Biochemist: What surface does this antibody Fv cover on its target, an RNA polymerase sigma-70 region 4 domain-containing protein?

The target: MTKKKLKQHGALKREIDLIDKKLDQLYDRQKNIPTVLGKVKGSSPEFPYIETRPTVYMDEPGESDQIKKLIRMKTSRKITAMGAVLEIEEFIAAIPDSTARQIFEMTFLEEKKQQEVADQVGYSRSRISQIISEYLKD

The starting Fv: VH: EVQLVQSGAEVKKPGSSVKVSCKASGGTSNFLIISWVRQAPGQGLEWMGVIDTGIGEINYAQKFQGRVTITADESTSTAYMELSSLRSEDTAVYYCARLSPPSGYIAYWGQGTLVTVSS VL: NFMLTQPHSVSESPGKTVTISCTRSSGSFRSGFVQWYQQRPGSAPTTVIYEYNKRPSGVPDRFSGSIDSSSNSASLTISGLKTEDEADYYCQSADYSAFTSVFGGGTKLTVL

The predicted pose of the binder on its target:
């Protein structure tokens, strides 16, 4: 675990919220695509045993396929970001020393400035930096 | 408010098929993400499969592959689950459940449909 | 494919705290997360935790969830136990790469 990775916690959480909004917009655009009467045969390359029925009303093919790819891409990115958030939170929760764990929580999860952290735990800023460095592999 | 209303209880003979419907009402979305879950008497929940009409995907649990068919009609907001080659161990309450994108958790459950397979 | 293992039953007194475990046999909870469902006798399940630690609207904050990656386990914690919490509890996790889902075997919570 690196200091750079720990500092990404807030940014990752904000990215997840943005991805959620983009996914809502993409699903909304899916329902606004003009519907045409057409035939859809076969399955996706990833799922050759799945077949769509040709007698239903279908959206215009090319645009619908692009929206589906974007939804899959954004969903995959969300899962990766959520996994990174969990990894950061688990690392901090696993710190056995109560004071050191509180310093990491205030610094990286609550995003408090190092002087504010120092004031709350009664240490110098240089001692806060030393404690943080003891748990990191950079 | 979103509601899921399932078709009524059915009694079936071994070797036959059953088709359970699940009509979604309320809400603001035209797409359906419906999962099917069953529960045999005194047993736990068992995932059967999912349909996502927003991305055009259908997936089944390995156990039911080849026996289950999940479909949907967006114009009526109705999903269907058909289970073929019924056996006595298929006796269960069958639930439909609507997932909430983007999180993919089950937000709403149908009331359940009892399917009894009697020899 | 993977399995989710839960204890068959747990019990605790009103006002106390209980934790229900869910262990994943293969793959990480980081790749699929965990959901928790409550089911009272004769009723459909309801969601109490999603995305491992989030509560749907209307679920009391005494319900909480966590993951422990070192043991590849998830936990549902219910503090301030009430008699109405007596129910069956199921964990569920997904495999987003295979677009499949799995339920745990369920845990019967008794409030004594």
């Amino acid at each position: 675990m690196t200091k750079k990775k720990l500092k990404q916690h807030g940014a990752l959480k904000r990215e997840i919220d943005l991805i959620d909004k983009k996914l809502d917009q993409l699903y909304d655009r899916q329902k606004n695509i003009p519907t045409v009467l057409g035939k859809v045969k076969g399955s996706s390359p990833e799922f050759p045993y799945i077949e769509t029925r040709p007698t239903v009303y279908m959206d215009e093919p090319g645009e619908s396929d692009q929206i589906k790819k974007l939804i899959r891409m954004k969903t995959s990115r969300k899962i990766t970001a959520m996994g990174a958030v969990l990894e950061i939170e688990e690392f901090i929760a696993a710190i056995p020393d109560s004071t050191a764990r509180q310093i990491f929580e205030m610094t990286f999860l609550e995003e408090k400035k190092q002087q504010e952290v120092a004031d709350q735990v009664g240490y110098s800023r240089s001692r806060i930096s030393q404690i943080i460095s003891e748990y990191l592999k950079d | 408010e979103v509601q899921l209303v399932q078709s009524g209880a059915e009694v079936k003979k071994p070797g036959s098929s059953v088709k359970v419907s699940c009509k979604a009402s309320g809400g603001t979305s035209n797409f359906l993400i419906i999962s099917w879950v069953r529960q045999a008497p005194g047993q736990g929940l068992e995932w059967m499969g999912v349909i996502d009409t927003g991305i055009g995907e259908i997936n089944y649990a390995q156990k039911f592959q080849g026996r289950v068919t999940i479909t949907a009609d967006e114009s009526t907001s109705t999903a269907y689950m058909e289970l073929s080659s019924l056996r006595s161990e298929d006796t269960a309450v069958y639930y439909c459940a609507r997932l909430s994108p983007p999180s993919g958790y089950i937000a709403y459950w149908g009331q359940g449909t009892l399917v009894t397979v009697s020899s | 494919n993977f399995m989710l293992t839960q204890p068959h039953s747990v019990s605790e007194s009103p006002g106390k705290t209980v934790t229900i475990s869910c262990t994943r046999s293969s793959g990480s909870f980081r790749s699929g997360f965990v959901q928790w469902y409550q089911q009272r006798p004769g009723s459909a399940p309801t969601t109490v935790i999603y995305e491992y630690n989030k509560r749907p609207s209307g679920v009391p904050d005494r319900f909480s969830g966590s993951i422990d990656s070192s043991s590849n386990s998830a936990s549902l914690t219910i503090s301030g136990l009430k008699t109405e919490d007596e129910a069956d509890y199921y964990c569920q996790s997904a495999d987003y790469s295979a677009f499949t889902s799995v339920f745990g075997g369920g845990t019967k919570l008794t409030v004594l």

Structural biologist: A helical face. The heavy chain, HC, sits around target Y27, I71 and R72. The light chain, LC, covers a hydrophobic strip of target I79, M82 and L86, bordered by K78, E89 and E90. Antibody numbering is sequential along each chain. These structures and outcomes are all computed, so experiments might tell a different story.

Biochemist: Does LC Y to M at position 96 help or hurt?

Structural biologist: Neither, by prediction, so the baseline stays. Both side chains rest against target I79 from CDR-L3, suggesting either hydrophobic group serves. The pose shifts, and LC R30 trades its salt bridge with target E90 for one with E87.

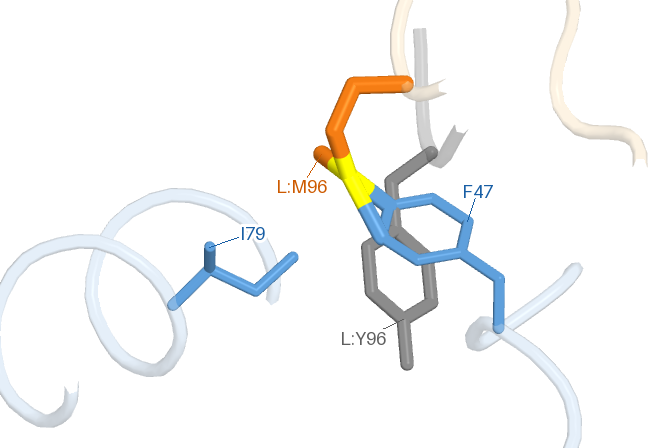
LC Y to M at position 96 near target F47 and I79, with the old side chain gray, the new orange and target residues blue. These views use one predicted model apiece and draw its polar contacts as dashes; the text goes by what most predictions agree on, which may be fewer bonds.

Biochemist: I'm curious whether HC T to I at position 28 leaves the target bound more firmly.

Structural biologist: No, about as firmly in the model, and threonine stays. It only grazes target K31 from CDR-H1, and isoleucine finds no lasting partner, so little seems at stake.

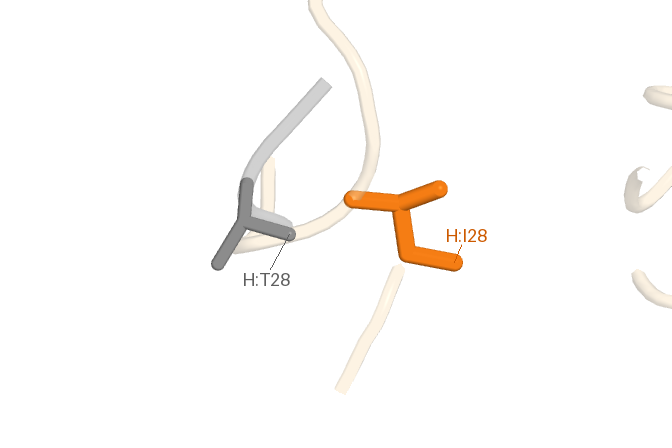
HC T to I at position 28, with no target residue close enough to draw.

Biochemist: Give me a call on HC N to Y at position 30 with HC I to E at position 55: keep, cut or indifferent?

Structural biologist: Cut; predicted binding worsens. In the baseline, HC N30 lies against target K31, and HC I55 against target I71. The mutant has no reliable pose. Either a bulky ring or a charge at a hydrophobic contact could be responsible.

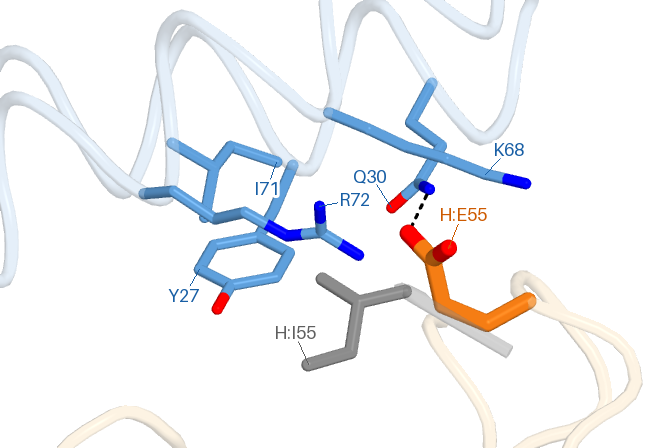
HC I to E at position 55, with target Y27, Q30, K68, I71 and R72.

Biochemist: With LC G to L at position 32 and LC N to K at position 53, does the Fv hold on as well?

Structural biologist: Yes, and far better, the prediction says. This becomes the baseline. Neither old residue has a steady contact, whereas LC L32 in CDR-L1 meets target M82 and L86, and LC K53 in CDR-L2 forms a salt bridge with target E89, despite the target's positive K13 nearby. The pose shifts, and HC D52 loses its hydrogen bond to target Y27, among other changes. Covering the strip and pairing a charge may both contribute.

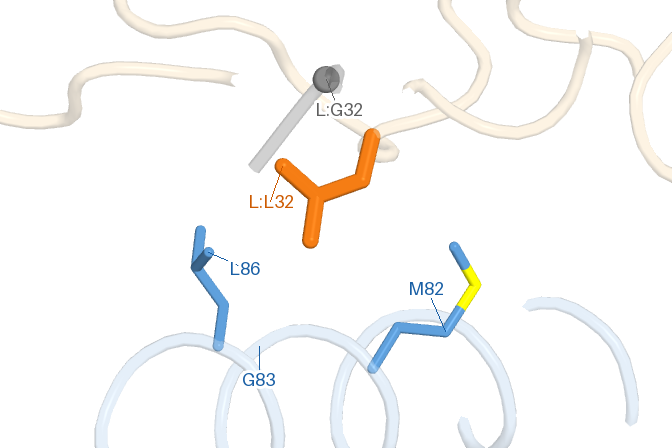
LC G to L at position 32, with target M82, G83 and L86.

Biochemist: Is HC E to D at position 57, with LC L to V at position 32, bad news for binding?

Structural biologist: Neither good nor bad, as computed, so neither swap carries forward. The shorter acid keeps the salt bridge to target R72 but loses the one to K68. Valine still reaches target M82 and L86, so a smaller hydrophobic group appears adequate, though HC contacts gained in the shifted pose may compensate.

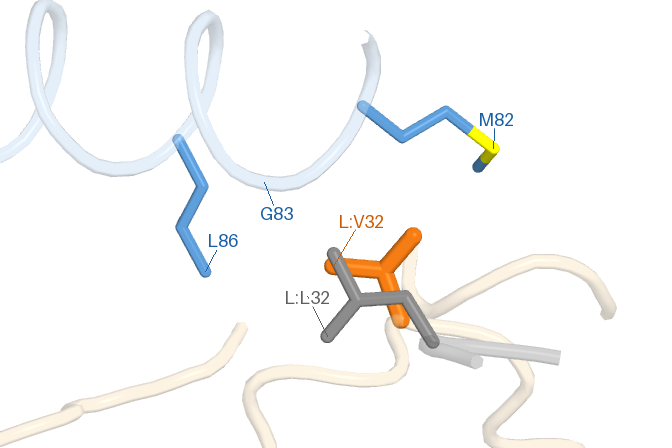
LC L to V at position 32, with target M82, G83 and L86.

Biochemist: How does HC F to M at position 31, with LC S to D at position 31, fare against the baseline?

Structural biologist: About equally in the prediction, and the baseline stands. Methionine takes over the ring's packing against target Y27, while aspartate makes less contact with target I79 than serine does. An aromatic ring seems optional here.

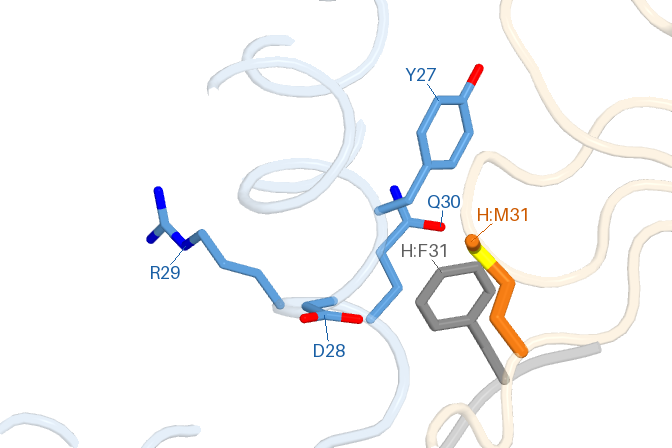
HC F to M at position 31, with target Y27, D28, R29 and Q30.

Biochemist: Do HC P to L at position 101 and LC R to L at position 30 help or hurt?

Structural biologist: They hurt predicted binding badly. HC P101 in CDR-H3 sits against target Y27, and LC R30 brushes target I79. The mutant adopts a different pose where neither leucine makes steady contact. Proline may shape the loop, but I can't separate the swaps.

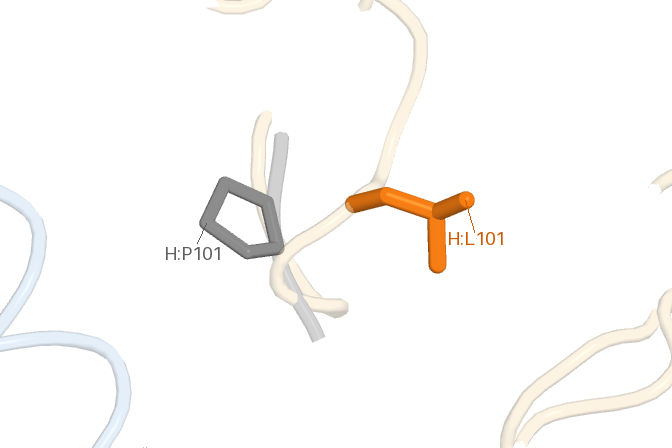
HC P to L at position 101, with the old binder laid onto the new pose.

Biochemist: Does LC R to G at position 30, with LC L to G at position 32, give a firmer grip?

Structural biologist: No, a far weaker one is predicted. Glycine at LC 32 only skims target M82, giving up leucine's packing on M82 and L86, while glycine at LC 30 grazes target G83 and L86. LC Y52 also leaves target M82 as the pose shifts. Lost packing and a floppier loop are both plausible causes.

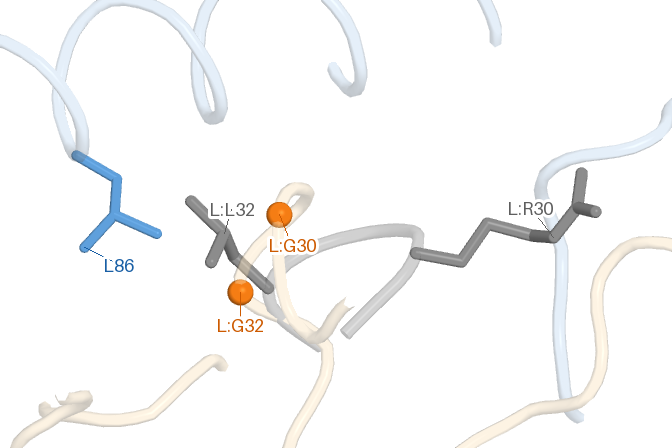
LC R to G at position 30 and L to G at position 32, with target L86.

Biochemist: Keep, cut or indifferent on LC R to F at position 30?

Structural biologist: Cut; computed binding worsens sharply, with no dependable pose. This lone swap shows the position matters, although the arginine's slight contact with target I79 doesn't explain why.

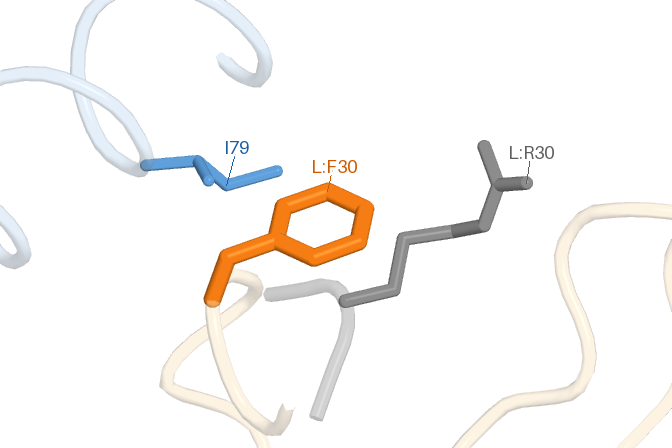
LC R to F at position 30, laid onto the earlier pose beside target I79.

Biochemist: Does a mutant with HC I to L at position 33 and HC P to E at position 101 still hold on?

Structural biologist: Far less well, by prediction, and it can't be placed with confidence. In the baseline, HC I33 scarcely reaches target Y27, while HC P101 presses against it. Suspicion falls on losing proline again, but it has a companion swap here too.

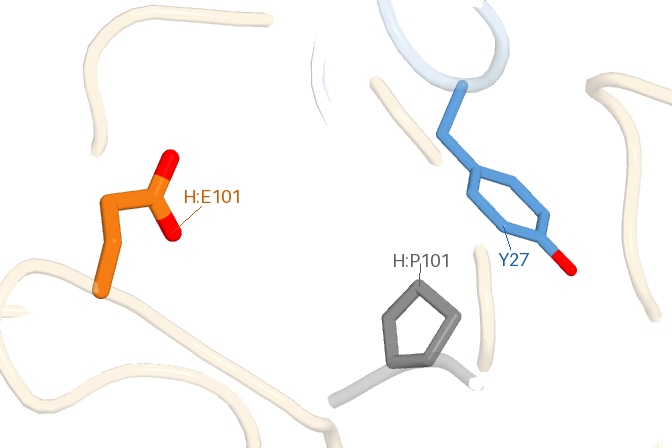
HC P to E at position 101, laid onto the earlier pose beside target Y27.

Biochemist: May I ask whether HC P to I at position 102, with LC F to I at position 33, is bad news?

Structural biologist: Yes, very bad for modelled binding. The pose shifts, and HC 102 exchanges target L23 and T75 for D24. LC F33 spans target K78, I79 and M82, whereas isoleucine merely brushes M82. Both sites lose hydrophobic partners, which probably outweighs the new HC contacts with target Y27.

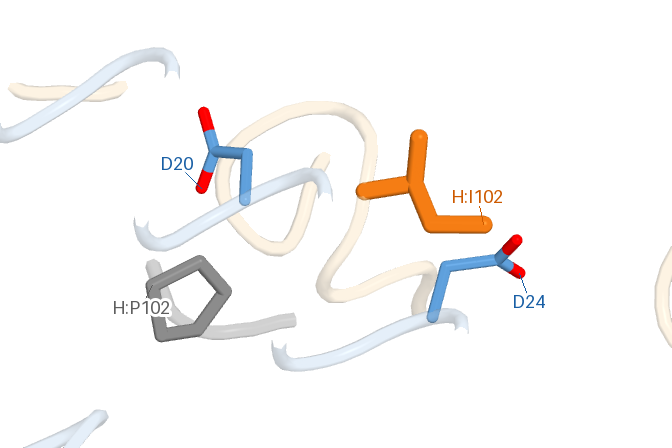
HC P to I at position 102, with target D20 and D24.

Biochemist: Briefly, how does HC D to L at position 52, with LC F to Y at position 99, fare?

Structural biologist: Far worse in the prediction, with no trustworthy pose. In the baseline, HC D52 has only glancing contact with target Y27, as LC F99 has with target R72, so the contacts leave this unexplained.

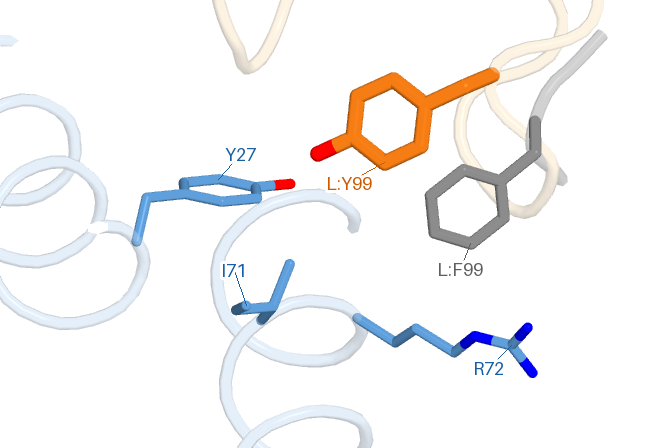
LC F to Y at position 99, laid onto the earlier pose with target Y27, I71 and R72.

Biochemist: Does LC S to E at position 97 help or hurt?

Structural biologist: It helps predicted binding and joins the baseline. Serine lightly touches target R72 and T75, while glutamate has no steady partner. Elsewhere, HC F31 gains packing on target Q30, HC I55 on target I71, and LC Y96 on target T75, so the benefit may be indirect.

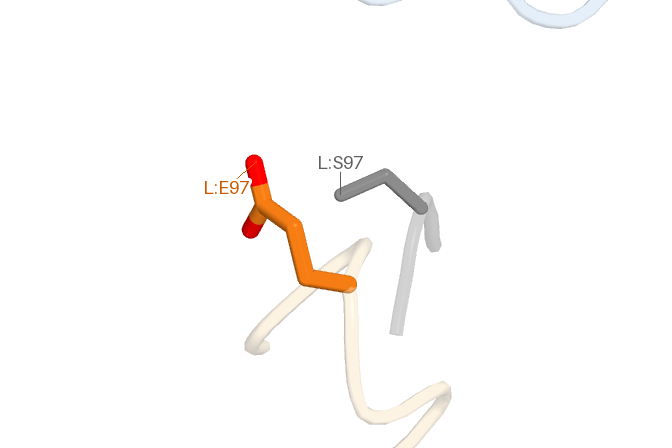
LC S to E at position 97, with no target residue close enough to draw.

Biochemist: Does LC K to T at position 53 leave the target bound more firmly?

Structural biologist: No, less firmly as modelled, so lysine stays. Threonine loses the salt bridge to target E89, and the shifted pose takes LC L32 off target M82 and LC Y96 off target T75 and I79. The bridge seems worth any repulsion from target K13.

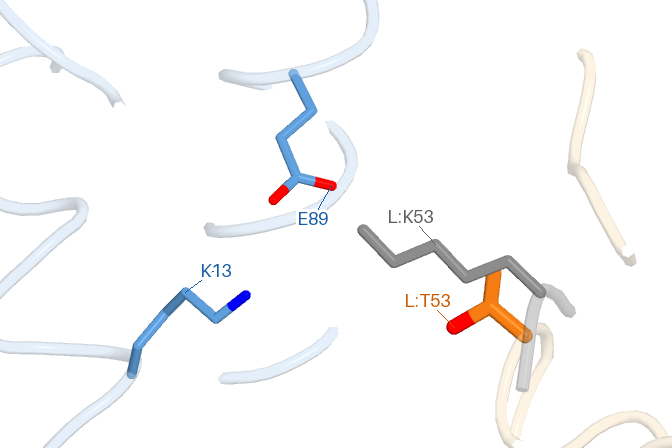
LC K to T at position 53, with target K13 and E89.

Biochemist: Which mutant ranks highest overall?

Structural biologist: The one carrying LC L32, K53 and E97. Its predicted binding is far better than the start's, with moderate confidence in the interface.

Its sequence: VH: EVQLVQSGAEVKKPGSSVKVSCKASGGTSNFLIISWVRQAPGQGLEWMGVIDTGIGEINYAQKFQGRVTITADESTSTAYMELSSLRSEDTAVYYCARLSPPSGYIAYWGQGTLVTVSS VL: NFMLTQPHSVSESPGKTVTISCTRSSGSFRSLFVQWYQQRPGSAPTTVIYEYKKRPSGVPDRFSGSIDSSSNSASLTISGLKTEDEADYYCQSADYEAFTSVFGGGTKLTVL

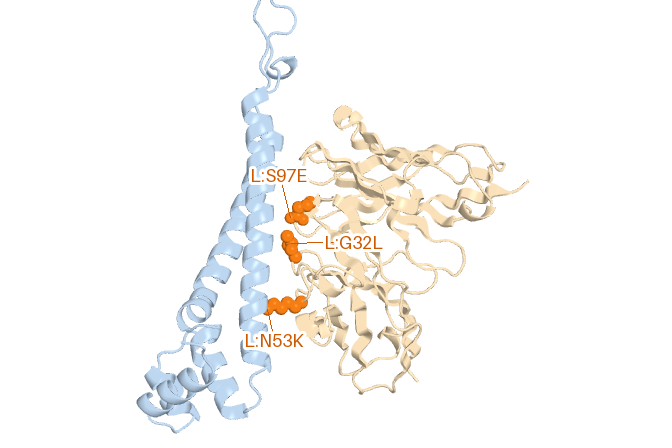
The whole final complex, target pale blue and binder pale orange, with side chains that differ from the start as orange spheres.

Biochemist: So what does this target want from a binder?

Structural biologist: The predictions favor hydrophobic cover over target I79, M82 and L86, from leucine or perhaps valine at LC 32, alongside LC F33, Y52 and Y96. Around it they favor complementary charges: LC K53 for target E89, LC E51 for target K78, and an acid at HC 57 for target R72. Glutamate is preferred at LC 97, for unclear reasons. Target Y27 and L23 suit the prolines at HC 101 and 102, with phenylalanine or methionine at HC 31.

Avoid phenylalanine in place of LC R30, and threonine at LC 53. Glycines at LC 30 and 32, a charge at HC 55, leucine at HC 52 and replacing either proline also look unfavorable, though that evidence comes only from paired swaps.